Editing a minibinder against single-stranded DNA-binding protein

This site on single-stranded DNA-binding protein poses a mixed chemical problem. Its strands and loops display positively charged arginine and lysine side chains among acidic groups, aromatic rings and exposed backbone, so a binder meets charged, polar and greasy surfaces side by side. Here a 71-residue minibinder is edited against it, each mutant being made from the best design so far. All structures and effects come from computation, and none from experiment.

Target sequence: MNKIAATGRVVADAELRFTAAGDPIASFRLASDVGFGDKKTTNWFACQIWGKRGEALAPHLTKGQQVTVFGQLTLREWTNKDGVKAISPDIRVDEIELQGGKQSTAPAKDGGSAPFHVTDEMIPF

Starting binder sequence: SKLTAAEAAAEFEAILEENPDAGAPLRGDYFEMDPEDILSDFKANAGQGGEEDREGARIMLDYLRELAERQ

Computed backbone of the complex, before any changes:
Amino acid sequence: MNKIAATGRVVADAELRFTAAGDPIASFRLASDVGFGDKKTTNWFACQIWGKRGEALAPHLTKGQQVTVFGQLTLREWTNKDGVKAISPDIRVDEIELQGGKQSTAPAKDGGSAPFHVTDEMIPF
Amino acid sequence: SKLTAAEAAAEFEAILEENPDAGAPLRGDYFEMDPEDILSDFKANAGQGGEEDREGARIMLDYLRELAERQ
Repeated sequence: MNKIAATGRVVADAELRFTAAGDPIASFRLASDVGFGDKKTTNWFACQIWGKRGEALAPHLTKGQQVTVFGQLTLREWTNKDGVKAISPDIRVDEIELQGGKQSTAPAKDGGSAPFHVTDEMIPF
Repeated sequence: SKLTAAEAAAEFEAILEENPDAGAPLRGDYFEMDPEDILSDFKANAGQGGEEDREGARIMLDYLRELAERQ
């Protein structure tokens, strides 16, 4: 058992599918940056949200939407079409927060109170 | 030469016809993968899994079929 937390941007509009029993599955790729400046790297997570919440969120999980996901990580081994072995970091999402806004995305940590201002226009629910 | 979505779907379907209980966990990024990579991932991860894995295989095959129809 594990719990990963990852913040990033939705790479392309989420795809919504349904099981034969009608259970929804929202799927999307998350681009999550690690590090700073020239050392910054990007991790590409394959994410799924199962159930009614996934169905409700899928229309809002559009290209460029910032999100934070919490869930279970699986390192899926596979072989691509050229015979090269690779690992896909897959997240089964338990919790997700949609983040928005053009004014501020970082918390203030200067030892004083700095209000974060988020409007309904910046959170597309 | 690369496989088309239709060719990948046909091969994927043939595997399922030979192995009706085969499945693989769905990848969250399947719809951004080349058809050949979807097929290769299924071959690498297919097994006798539970219902979620069988649904994963079905969803990937359905996606390949939809791509083939859009082409």

Residues marked "target" belong to the target; all others, and all edits, belong to the binder.

Will the loop edit P25L let the binder engage the target more strongly in the model?

Prediction: No, less strongly. Leucine keeps proline's backbone hydrogen bond to target R76 and adds packing against it. Elsewhere, R58 gains contact with target A20, but the losses include R27's hydrogen bond to target S88 and D37's salt bridge to target K81. Proline's rigidity may help set the shape of this loop.

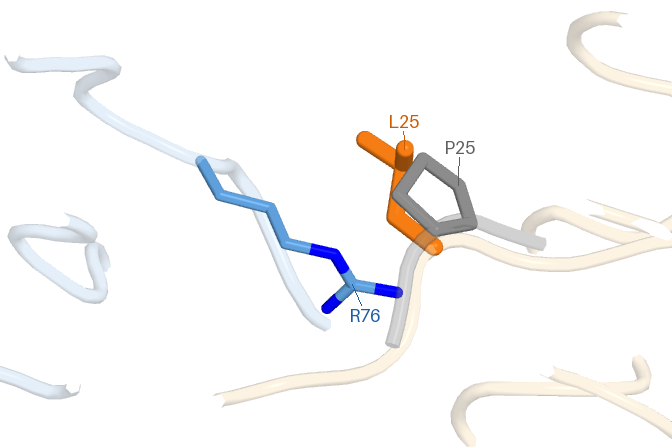
P25L beside target R76, with the old side chain in gray, the new one in orange and the target in blue. Dashes in these pictures mark polar contacts in a single prediction; the description keeps to bonds found in a majority of the models.

Claim: the loop mutant Y30A and the best design so far are predicted to bind about equally. True or false?

Prediction: False; the mutant binds far worse. Y30 rests against target E15 and S27 and hydrogen-bonds to target R17. With alanine, no reliable bound arrangement emerges, plausibly because a methyl group replaces neither the ring nor its hydroxyl.

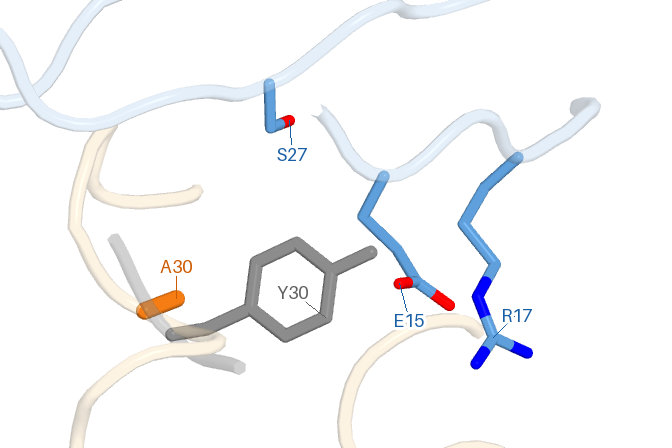
Y30A laid onto the earlier design's pose, with target E15, R17 and S27.

Relative to the best design so far, would the loop edit R27P be expected to raise or lower binding?

Prediction: Lower it, most likely by a lot. R27 lies against target R76 and W78 and hydrogen-bonds to target S88. Proline removes the like charge beside target R76 but touches only that residue. The backbone hydrogen bonds from P25 to target R76 and from G28 to target F28 also vanish, suggesting that proline distorts the loop.

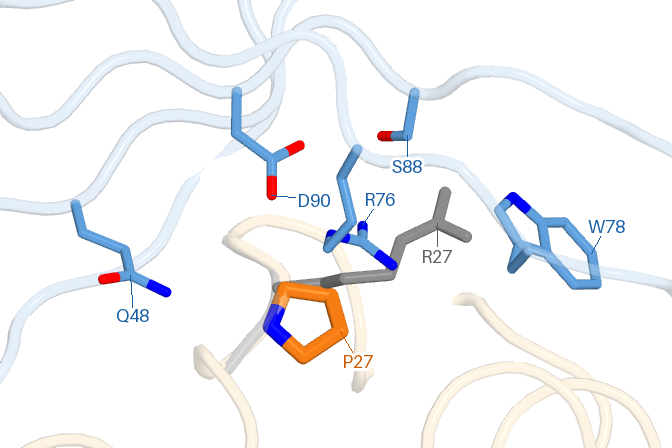
R27P with target Q48, R76, W78, S88 and D90.

Up, down, or flat: predicted binding after R58H in helix 3?

Prediction: Sharply down. R58 donates a hydrogen bond to the backbone of target F18. The mutant cannot be placed on the target with confidence, perhaps because histidine is too short to make that bond.

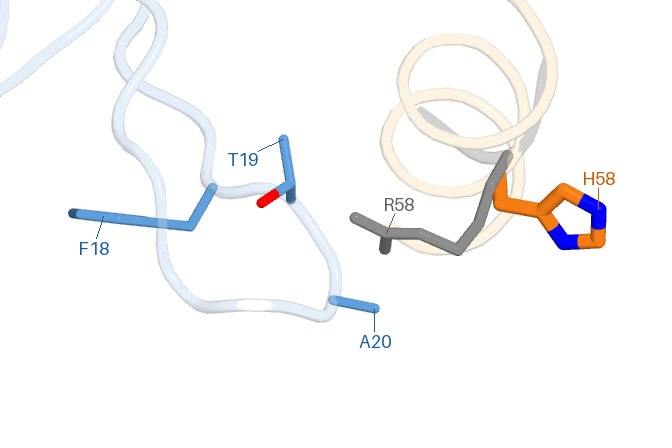
R58H laid onto the earlier design's pose, with target F18, T19 and A20.

Does E36Q in helix 2 improve modelled recognition of the target?

Prediction: No, recognition worsens greatly. E36 sits against target K81, though without a salt bridge, and the mutant yields no dependable complex. Glutamine is nearly the same size but neutral, so the negative charge may matter near this lysine.

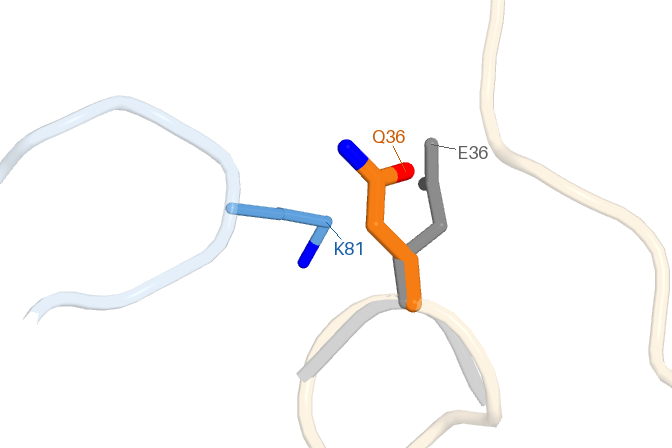
E36Q laid onto the earlier design's pose, with target K81.

Could you assess whether E66L in helix 3 is expected to make a better or a worse binder?

Prediction: A much worse binder. E66 forms a salt bridge with target R17 while lying near the like charge of target E15. With leucine, the binder's placement becomes uncertain. The attraction is probably worth more than relief from the repulsion.

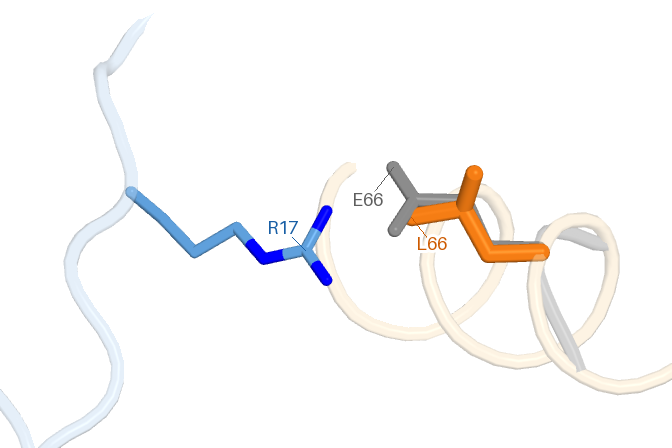
E66L laid onto the earlier design's pose, with target R17.

Will N45Y in helix 2 let the binder engage the target more strongly in the model?

Prediction: No, far less strongly. Like asparagine, tyrosine touches target R76 and hydrogen-bonds to the backbone of target E77, and it adds packing against target E77 and W78. However, M33 leaves target W78, while D34 loses its salt bridge and D37 its hydrogen bond to target K81. The bulky ring seems to gain its contacts at other residues' expense.

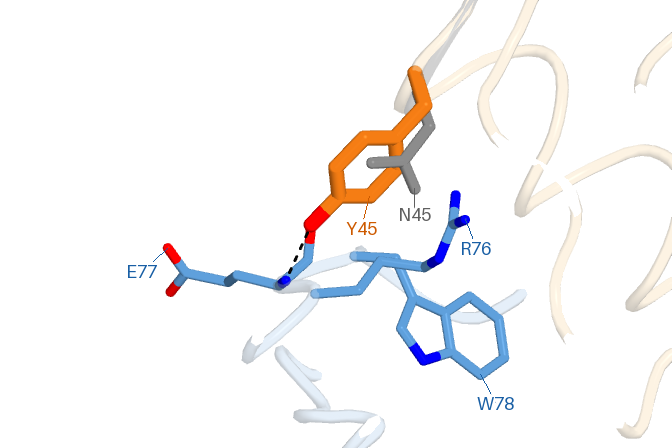
N45Y with target R76, E77 and W78.

Claim: the loop mutant E32I and the best design so far are predicted to bind about equally. True or false?

Prediction: False; the mutant binds far worse. E32 lies along target R29 and forms a salt bridge with it. Isoleucine cannot pair charges, which may contribute in this design, but there is no trustworthy mutant complex to inspect. The starting sequence remains the best design so far.

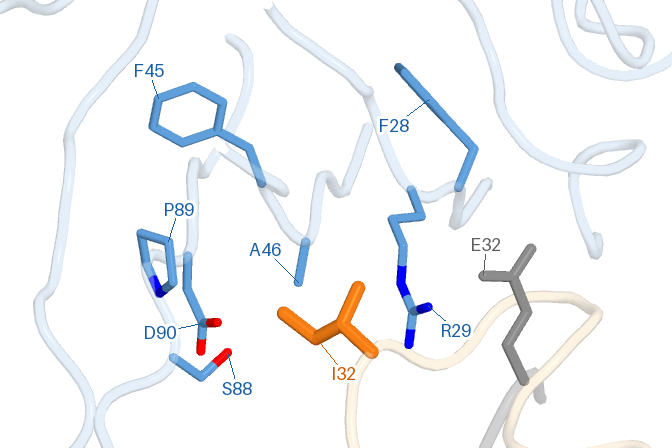
E32I laid onto the earlier design's pose, with target F28, R29, F45, A46, S88, P89 and D90.

Relative to the best design so far, would the loop edit F31Y be expected to raise or lower binding?

Prediction: Raise it, most likely. Tyrosine preserves phenylalanine's packing against target E15, S27 and F28, extends it to target A14, and adds hydrogen bonds to the backbone of target D13 and S27. The added hydroxyl probably anchors a ring that already fits, outweighing the loss of S40's packing against target N80. F31Y is carried forward.

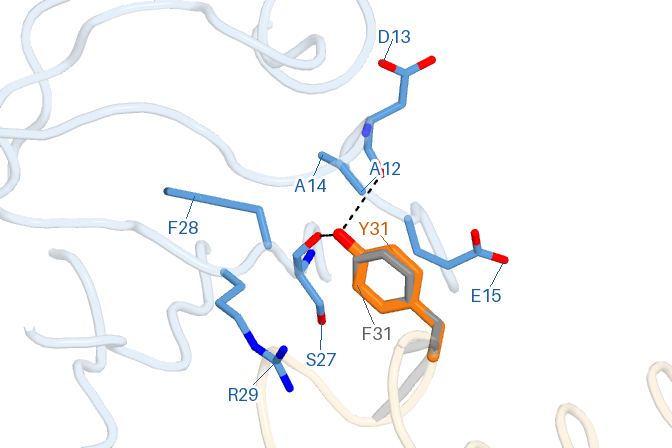
F31Y with target A12, D13, A14, E15, S27, F28 and R29.

Up, down, or flat: predicted binding after the loop edit E32I in the design carrying F31Y?

Prediction: Up. Isoleucine gives up glutamate's salt bridge with target R29 but still lies against that residue, and it also reaches the small, nonpolar target A12. The gain comes even though R27 now approaches the like charge of target R29. The same edit does badly beside F31, so its effect depends on its neighbour. Perhaps Y31's hydrogen bonds secure the loop enough that packing can replace the salt bridge. E32I is carried forward with F31Y.

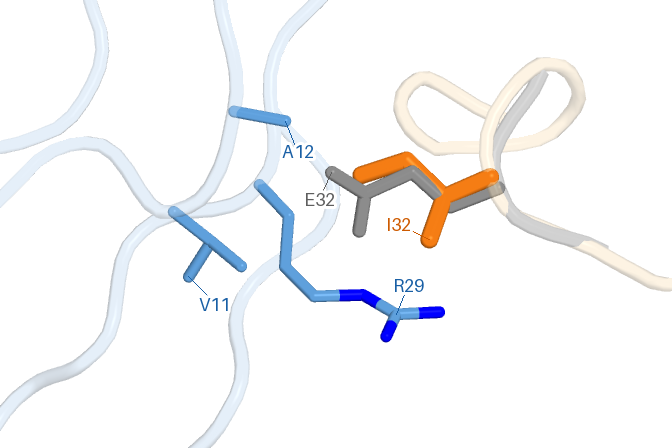
E32I with target V11, A12 and R29.

Does the loop edit R27Y improve modelled recognition of the target?

Prediction: No, recognition worsens greatly. Tyrosine removes the positive charge near target R29 and R76 and still touches the latter, but it loses arginine's contact with target W78. The salt bridges from D34 and D37 to target K81 also break, which may outweigh the packing and hydrogen bonding gained elsewhere in the loop.

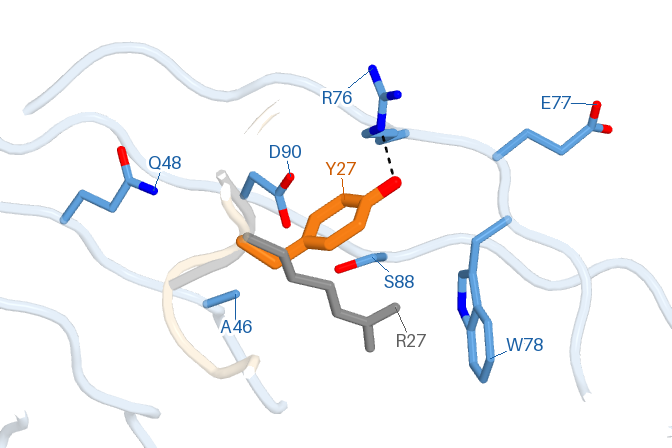
R27Y with target A46, Q48, R76, E77, W78, S88 and D90.

Could you assess whether E52P in helix 3 is expected to make a better or a worse binder?

Prediction: A worse binder. E52 rests on target W50 and forms a salt bridge with target R92, whereas proline makes no lasting contact with the target. That loss is the simplest explanation, though proline can also disturb a helix.

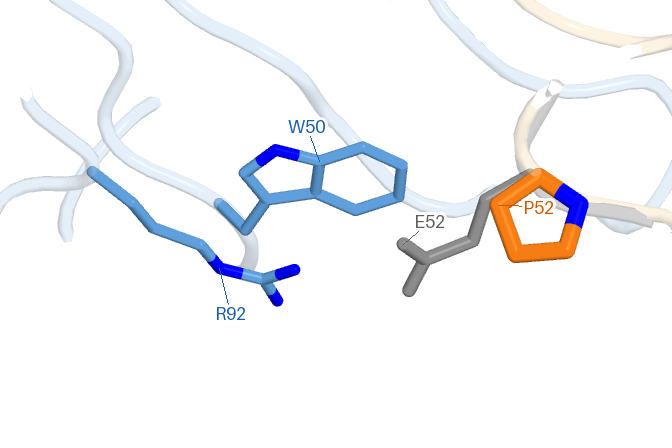
E52P with target W50 and R92.

Will the loop edit D34Q let the binder engage the target more strongly in the model?

Prediction: No, far less strongly. D34 forms a salt bridge with target K81, which neutral glutamine cannot reproduce. The mutant has no well-defined position on the target, again suggesting that negative charge matters around this lysine.

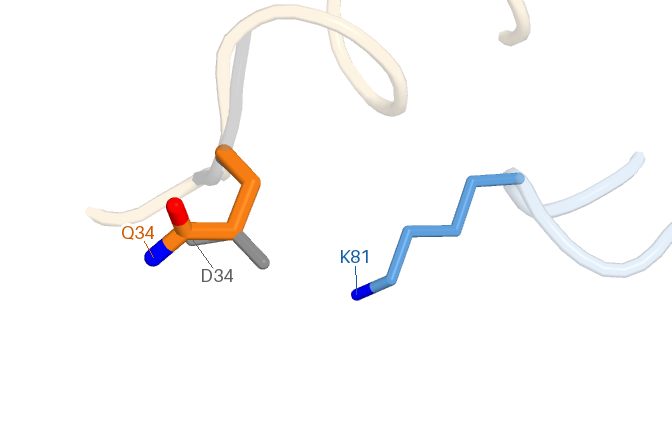
D34Q laid onto the earlier design's pose, with target K81.

Claim: the helix 2 mutant E36F and the best design so far are predicted to bind about equally. True or false?

Prediction: False; the mutant binds far worse. Phenylalanine could in principle take over glutamate's packing against target K81, yet no convincing complex results. Since both a polar and an aromatic replacement fare badly here, their shared lack of charge is a likely cause.

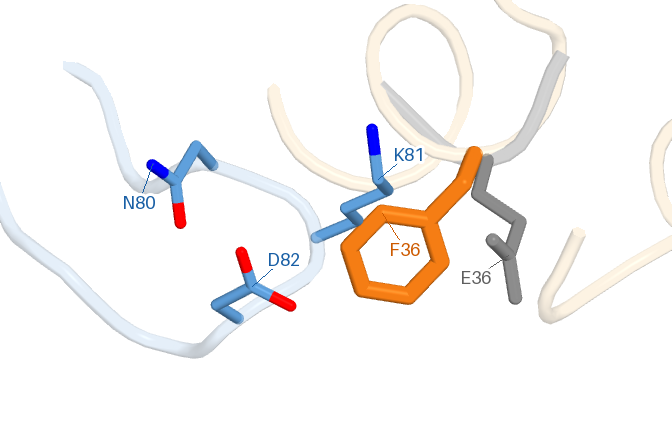
E36F laid onto the earlier design's pose, with target N80, K81 and D82.

Relative to the best design so far, would N45V in helix 2 be expected to raise or lower binding?

Prediction: Lower it, most likely by a wide margin. Valine still touches target R76 but loses asparagine's hydrogen bond to the backbone of target E77. As with N45Y, M33 leaves target W78. Tyrosine keeps the hydrogen bond and also does badly, so this position seems to need asparagine's shape as well as its polarity.

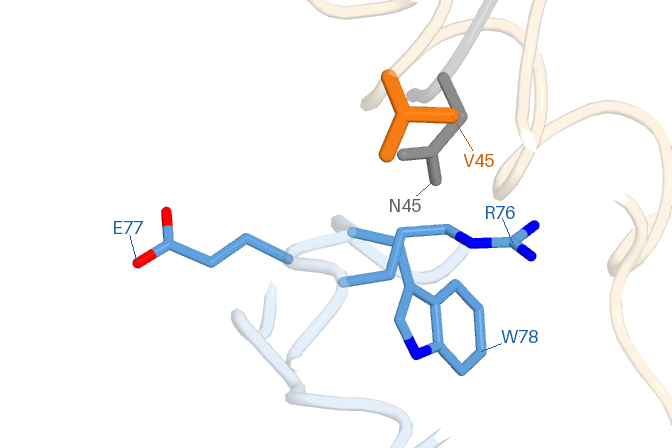
N45V with target R76, E77 and W78.

Up, down, or flat: predicted binding after the loop edit R27W?

Prediction: Sharply down. Tryptophan retains arginine's packing against target R76 and W78, reaches target S88 and removes the like-charge pairings. Yet D34 and D37 again lose their salt bridges to target K81. Proline, tyrosine and tryptophan at position 27 all cost D37 its packing against that lysine, so arginine may help seat this part of the binder.

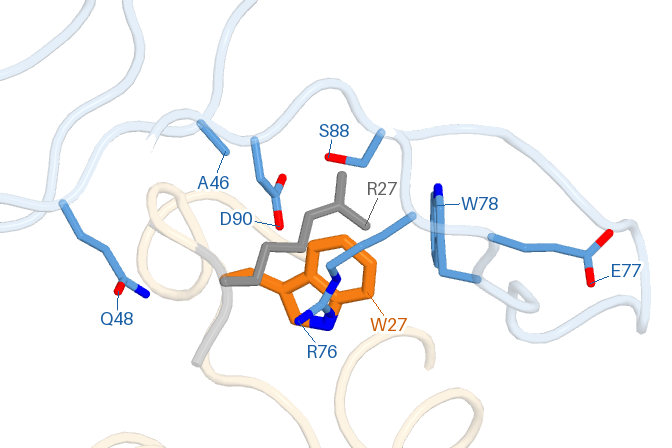
R27W with target A46, Q48, R76, E77, W78, S88 and D90.

The best design overall carries F31Y and E32I. Its interface is modelled with confidence, and it is predicted to bind far better than the starting design.

Final binder sequence: SKLTAAEAAAEFEAILEENPDAGAPLRGDYYIMDPEDILSDFKANAGQGGEEDREGARIMLDYLRELAERQ

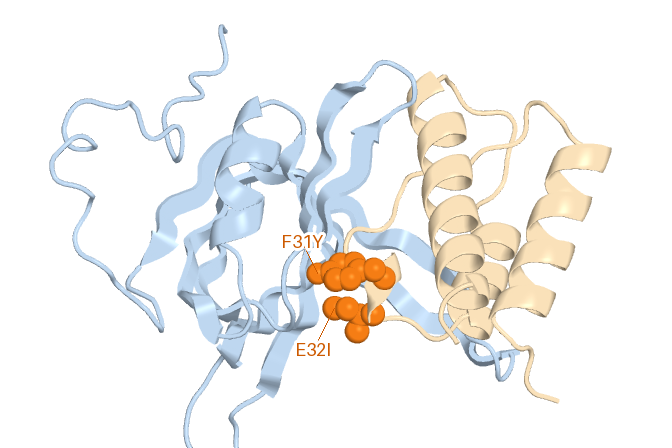
The whole final complex, with the target in pale blue, the binder in pale orange and the side chains changed by F31Y and E32I as orange spheres.

The predictions favor a binder whose loop combines packing with hydrogen bonds to the target's backbone. Position 31 does better with tyrosine, which supplies both, and position 32 benefits from nonpolar isoleucine once that tyrosine is present. They also favor acidic side chains facing the target's positive charges: D34 and E36 at target K81, E52 at target R92 and E66 at target R17. D29, D37 and D41 make similar salt bridges, though no edit tests them. Compact, polar N45 and long R58 suit the backbone at target E77 and F18, respectively. The loop does best keeping rigid P25, R27 despite its positive neighbours, and Y30, although that ring is tested only in the starting design and makes no steady target contact in the final one.

The edits to avoid, by these predictions, are those that neutralize the acids at 34, 36, 52 or 66, put proline at 27 or 52, or add an aromatic ring at 27 or 45 at the cost of contacts with target W78 or K81.